Tuning a minibinder against a cyanobacterial transcription regulator

The surface this binder covers runs from an acidic helical patch, across a loop bearing aromatic side chains, to a largely hydrophobic patch with a polar rim. It belongs to a transcription regulator with a helix-turn-helix (HTH) domain, from Cyanophyceae. The binder has 64 residues arranged in three helices.

Target sequence: MQNIARISGKMTLTINPESYGKLLSKYLPKVITNEAENERALSIAETLSNQSDLTPEEEQLLDLLVTLIEDFETKQYTFENNSTPLSRLHFLMEANNLRQSDLLDIFGSKGIASEVFNGKRQISKNHAVRLGARFNVDPALFLV

Starting binder: MKMEELIEKLNIAIEILEAAIKKGSEIQIEKAYRLFKELIKSSSIVERKKFQKRISEILELLNK

Backbone model:
């Protein structure tokens, strides 16, 4: 019954229960409990996402699969934001095409800069202020 | 790049965008967003949907 939305050629976005039931029967989405099940769910999700057009029912199934995969992967991987002042600095350097040698003036010496970049020395509050000014970002980005 | 590392970089991009917006740093917003777009191309469909939603919320902040 393709023409439930009917007039003006506009498709309805409501889910057709029979069409959705056929998709569920075909793909059998379920709570994911291991890597093999997750790989199957990812394969189905990639197949759907690569289609040029998705029916409303297919979009709903894709959203369900994404939710199930995200639930499994969050449990599988540590999910707190594990960024550090140093990793944020590295990101800004990459985004601005900068090398460590471009920031030596911030740290005062090559030795101190080297210790910061290899993780032996924390970024000080004075360093964070200078980095914030250099990148025009909140200095708190570079503090624990 | 491993998926774990990619996810970490995407999370950092969000943090930097928020910090740049707070300072009004249009240059750093543009640069961070450009790098975010490059990173998101390498991600899975799950990560793309997740991070695209988060970036949309951040872009709403720019309109305020």
């Amino acid at each position: 019954m393709q023409n439930i939305a009917r007039i003006s050629g506009k498709m309805t976005l409501t889910i057709n229960p029979e069409s959705y039931g056929k998709l569920l029967s075909k793909y059998l989405p379920k709570v994911i409990t291991n890597e093999a099940e997750n790989e199957r769910a990812l394969s189905i999700a990639e197949t759907l996402s690569n289609q040029s057009d998705l029916t409303p029912e297919e979009e709903q199934l894709l959203d369900l699969l994404v939710t199930l995969i995200e639930d499994f992967e969050t449990k599988q991987y540590t999910f707190e934001n594990n960024s550090t002042p140093l990793s944020r600095l590295h990101f800004l350097m990459e985004a601005n095409n900068l090398r460590q040698s471009d920031l030596l003036d911030i740290f005062g010496s090559k030795g101190i800069a080297s210790e910061v970049f290899n993780g032996k020395r924390q970024i000080s509050k004075n360093h964070a202020v200078r980095l914030g000014a250099r990148f025009n970002v909140d200095p708190a980005l570079f503090l624990v | 790049m491993k998926m774990e590392e990619l996810i970490e970089k995407l999370n950092i991009a969000i943090e930097i965008l928020e910090a740049a917006i707070k300072k009004g740093s249009e240059i750093q917003i543009e640069k961070a967003y450009r790098l975010f777009k490059e990173l998101i191309k390498s991600s899975s469909i799950v990560e793309r949907k997740k991070f695209q939603k988060r970036i949309s919320e951040i872009l709403e902040l720019l309109n305020k």

Every structure and outcome here is a computer prediction, not a measurement of binding. Each trial makes one or more swaps in the reference, the best binder so far, and is compared with it.

1. What does R48V do in the binder's third helix? Prediction: it comes out behind the starting design. Arginine only grazes target E46, and valine finds no steady partner. Nearby, binder I45 loses its backbone hydrogen bond to target E46, so the cost may be indirect, perhaps reflecting valine's poorer fit in a helix.

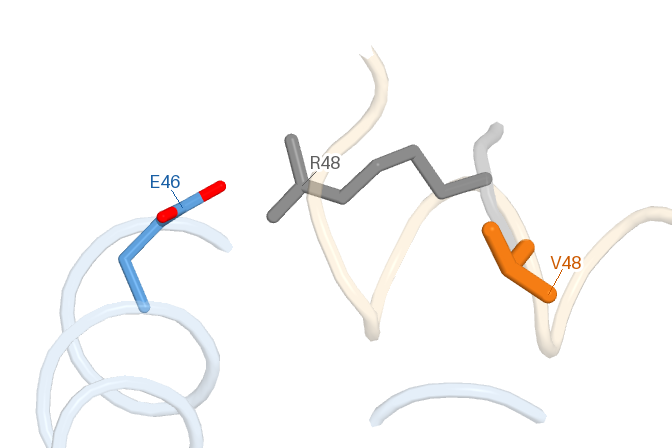
R48V beside target E46, with the old side chain in gray, the new one in orange and the target in blue. Throughout, dashed lines are the polar contacts of just the one model drawn; the text counts only contacts that most of the models share.

2. How does A13G fare in the first helix? Prediction: the swap is beneficial and becomes the reference. Alanine rests against target F91, which glycine hardly reaches. Binder I7 gains contact with target F79 and binder I16 with target R88, while binder M3 leaves target Y77. Removing a methyl group may let the helix settle differently.

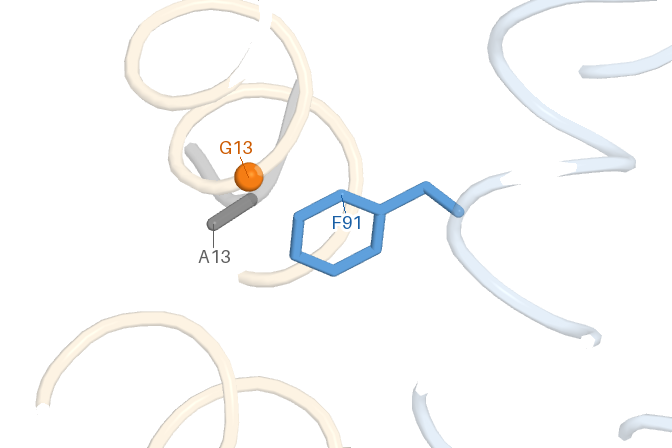
A13G beside target F91.

3. What about I45R in the third helix? Prediction: it is deleterious. Isoleucine lies against target A45, E46 and S49, with a backbone hydrogen bond to that glutamate. Arginine keeps only the serine contact, the binder shifts, and binder V46 loses target I69. A long, charged side chain seems to seat this helix less well.

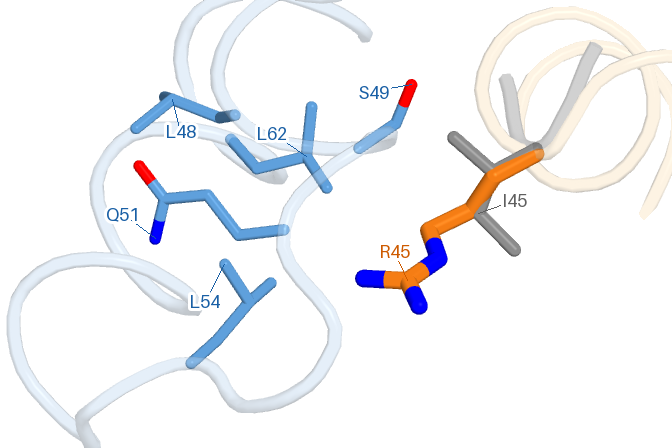
I45R near target L48, S49 and L62, with the old binder overlaid on the new pose.

4. Does I12L matter in the first helix? Prediction: it is neutral, and the reference keeps isoleucine. Both side chains nestle against target S87, R88 and F91, suggesting that the site accepts either branching pattern.

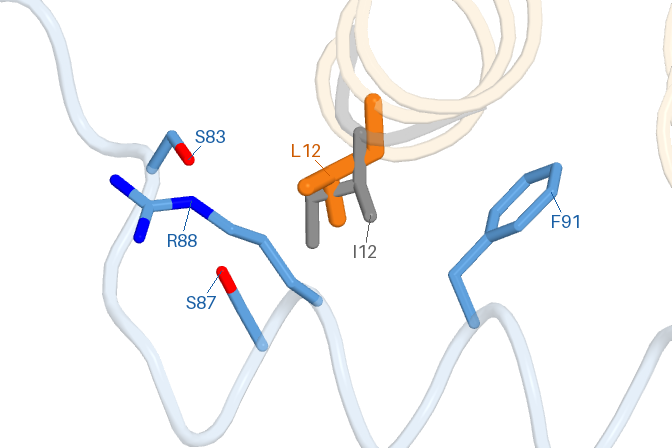
I12L among target S83, S87, R88 and F91.

5. What happens with E8K/K9E/L35F, across the first two helices? Prediction: the variant is far less likely to bind. In the reference, binder E8 skims target N82, binder K9 forms a salt bridge with target E94, and binder L35 sits against target F91, E94 and A95. The model cannot place the variant reliably. Repulsion from target E94 and crowding by phenylalanine are plausible causes, but neither is tested alone.

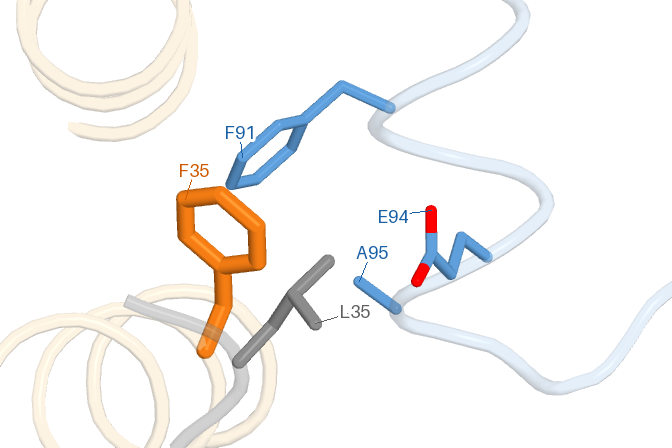
L35F near target F91, E94 and A95, with the variant overlaid on the earlier design's pose.

6. Where does A32L, in the second helix, leave the design? Prediction: behind the reference. Alanine lightly touches target F91 and A95, whereas leucine presses on the F91 ring. Binder Q28 changes partners, and binder V46 loses target I69. The added bulk may disturb more than it contributes.

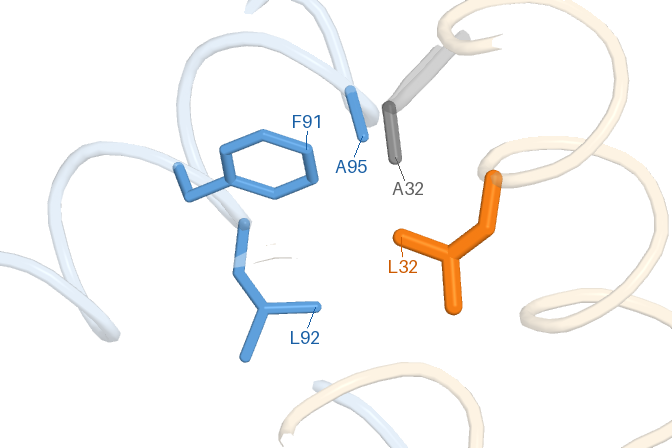
A32L beside target F91, L92 and A95.

7. What follows from A19D/K23L/A32Q, in the first two helices? Prediction: the combination is severely damaging. Beforehand, binder A19 meets target L141, binder K23 lies along target N136 and V137, and binder A32 brushes target F91 and A95. Afterward, no trustworthy binding arrangement emerges. A charge against the target's leucine could be costly, though any of the swaps may contribute.

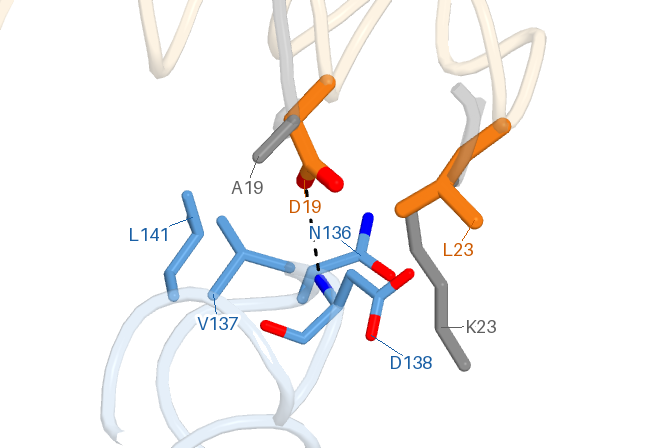
A19D and K23L near target N136, V137, D138 and L141.

8. How does the second helix take Q28I? Prediction: this variant falls far behind. Glutamine hydrogen-bonds to target N96 and contacts target F135 and V137. Isoleucine retains only the phenylalanine contact and has no polar group to offer, which suggests that the amide matters at this rim.

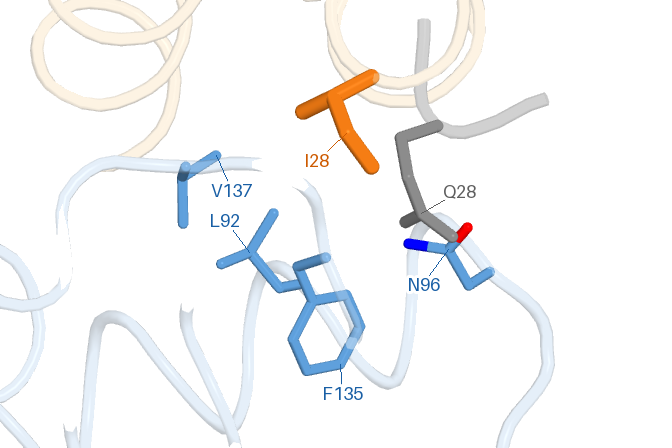
Q28I among target L92, N96, F135 and V137.

9. What is the effect of E47Q in the third helix? Prediction: it is advantageous and joins A13G in the reference. Glutamate puts a negative charge close to target E73, while neutral glutamine just skims target E73 and F79. Relief of repulsion is the likely explanation. Elsewhere, binder M3 and I7 gain target Y77, and binder N11 hydrogen-bonds to the backbone of target F79, although binder Q28 and I45 lose some packing.

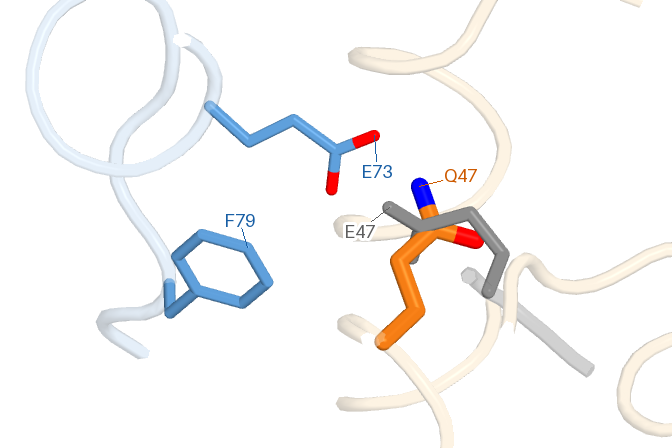
E47Q beside target E73 and F79.

10. How does E4Q/E15D/A32S, spanning the first two helices, compare? Prediction: it comes out far ahead, and all three swaps are carried forward. Binder Q4 still leans on target Y77 and adds a hydrogen bond to the backbone of target T78. Binder D15 keeps hydrogen bonds to target N81 and S83 but gives up the packing and salt bridge with target R88. Binder S32, like alanine, makes only glancing contact. The new backbone bond may help, but the gain cannot be assigned to one swap.

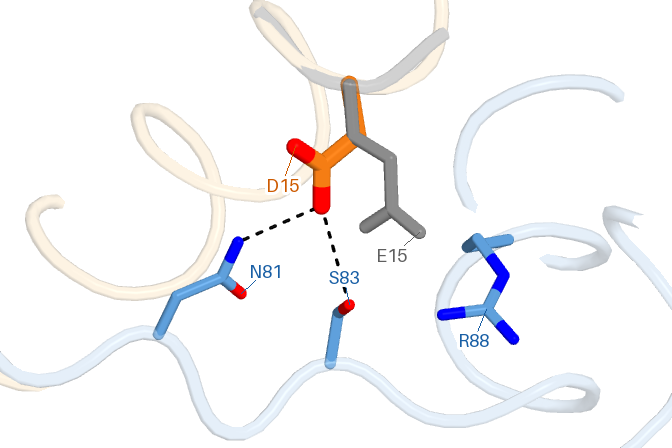
E15D near target N81, S83 and R88.

11. What comes of N11E/Q47M/K50I, in the first and third helices? Prediction: the set is deleterious. Binder position 11 loses its hydrogen bond to the backbone of target F79. Binder position 50 still touches that residue but loses its salt bridge with target E70. The methionine lies against target E73 and F79, apparently too little to offset the lost polar contacts.

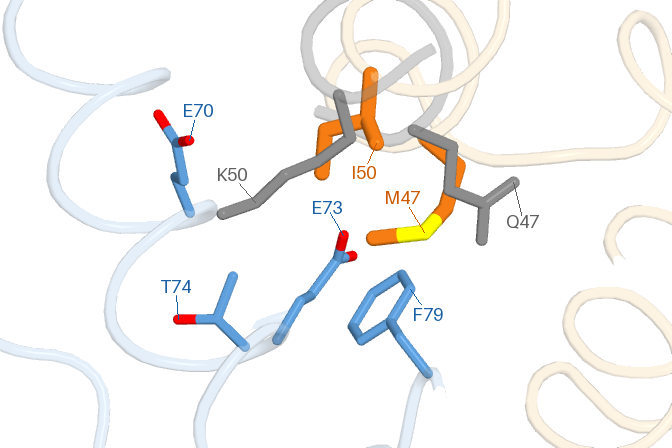
K50I and Q47M near target E70, E73, T74 and F79.

12. Does R48K change things in the third helix? Prediction: it is tolerated, finishing about level, and arginine stays. By now binder R48 forms a salt bridge with target E46, while lysine has no lasting contact. That bridge therefore looks dispensable. Given the earlier valine result, a long, positive, helix-friendly side chain may be enough.

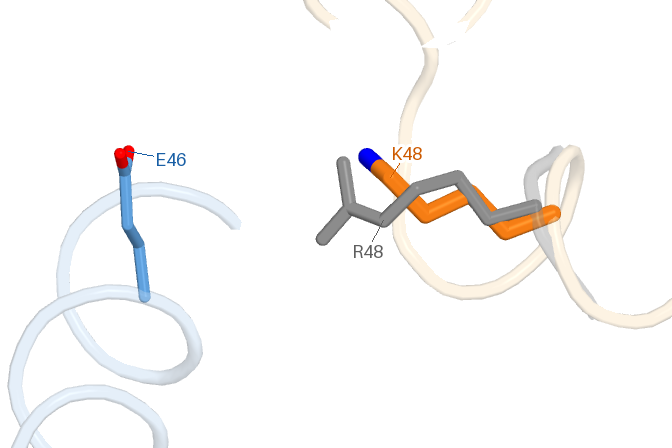
R48K beside target E46.

13. What do the tyrosines of L35Y/I45Y/R48Y do in the second and third helices? Prediction: they make binding far less likely. Binder Y35 keeps target F91 and A95 but loses target E94. Neither of the other tyrosines holds on to the target, so those positions lose their links to target E46 and V66. Binder S25 also loses its hydrogen bonds to target N136. The rings may be too bulky, though their separate effects are unknown.

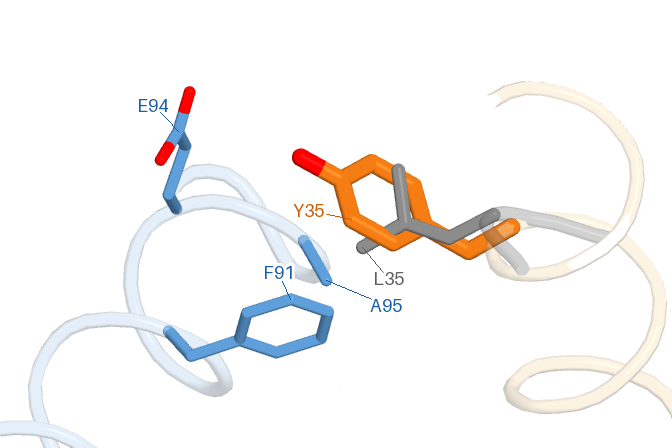
L35Y beside target F91, E94 and A95.

14. And V46L, in the third helix? Prediction: leucine comes out behind. Valine fits against target I69, E70 and E73, and leucine misses the last of these. Binder S44 loses its hydrogen bond to target E73, and binder K49 its salt bridge with target E70. The longer side chain may nudge its neighbors out of place.

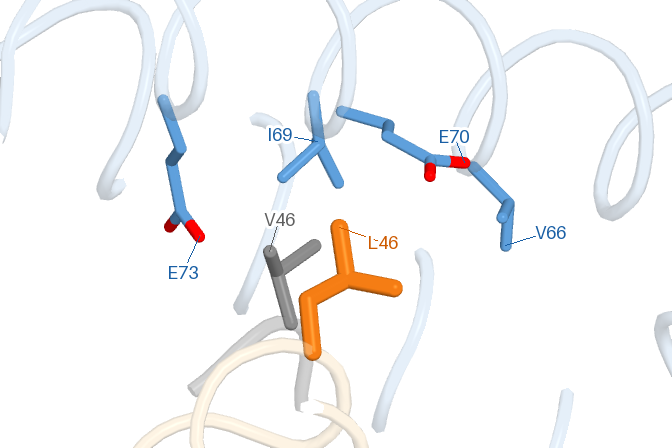
V46L among target V66, I69, E70 and E73.

15. How does Q4R play out in the first helix? Prediction: it is strongly deleterious. Arginine preserves the contact with target Y77 but not the hydrogen bond to the backbone of target T78. The original glutamate also lacks that bond, supporting the idea that glutamine's amide suits this spot.

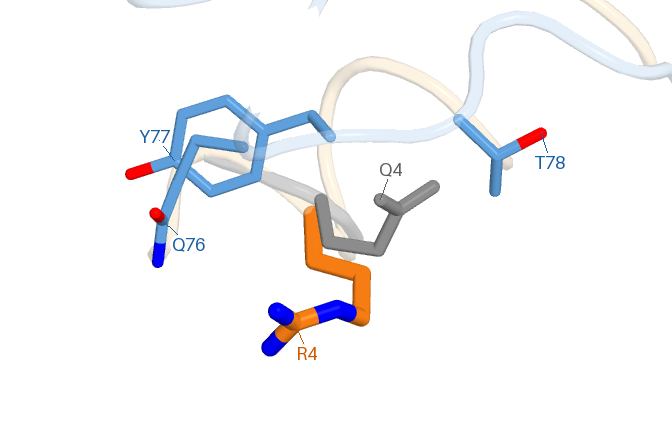
Q4R near target Q76, Y77 and T78.

16. What does K31Q bring to the second helix? Prediction: the swap is damaging. Lysine lies against target N96 and hydrogen-bonds to it, whereas glutamine scarcely touches it. Lysine's reach or charge probably helps maintain that contact.

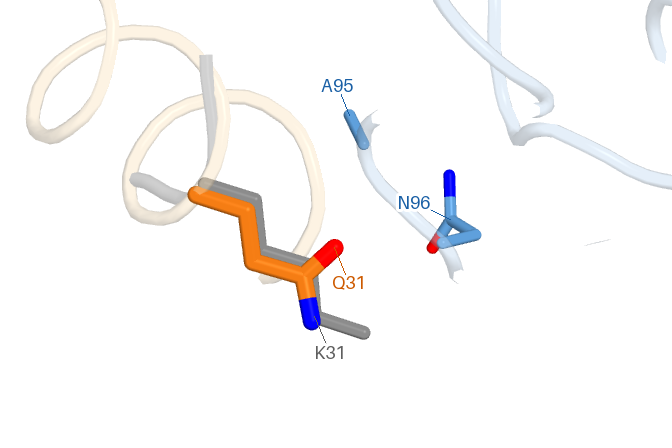
K31Q beside target A95 and N96.

The best design overall is the one from trial 10, carrying E4Q/A13G/E15D/A32S/E47Q. It comes out far ahead of the start in the prediction, with a confidently modelled interface.

Final binder: MKMQELIEKLNIGIDILEAAIKKGSEIQIEKSYRLFKELIKSSSIVQRKKFQKRISEILELLNK

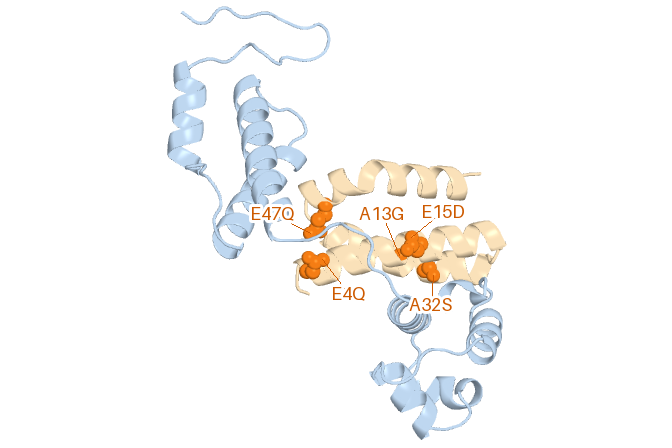
The final complex, with the target in pale blue, the binder in pale orange and the side chains that differ from the start as orange spheres.

So what does this target want from a binder? The predictions favor an aliphatic core, with binder I12, I16, L35 and L39 around target F91, and leucine also accepted at position 12. Beside that core they favor small residues at binder positions 13 and 32.

Along the target's aromatic loop, binder M3 and I7 supply packing, while binder Q4, N11 and D15 supply hydrogen bonds. At the rim, binder Q28 and K31 bond to target N96, and binder S25 to target N136. Single swaps make the strongest case for glutamine at binder positions 4 and 28. Over the acidic patch, the favored binder has hydrophobic I45, compact V46 and neutral Q47, with its K49 and K50 pairing with target E70.

The predictions argue against a negative charge facing target E73, leucine at binder position 32 or 46, arginine at 45, valine at 48, and giving up the hydrogen bonds to target T78 and N96.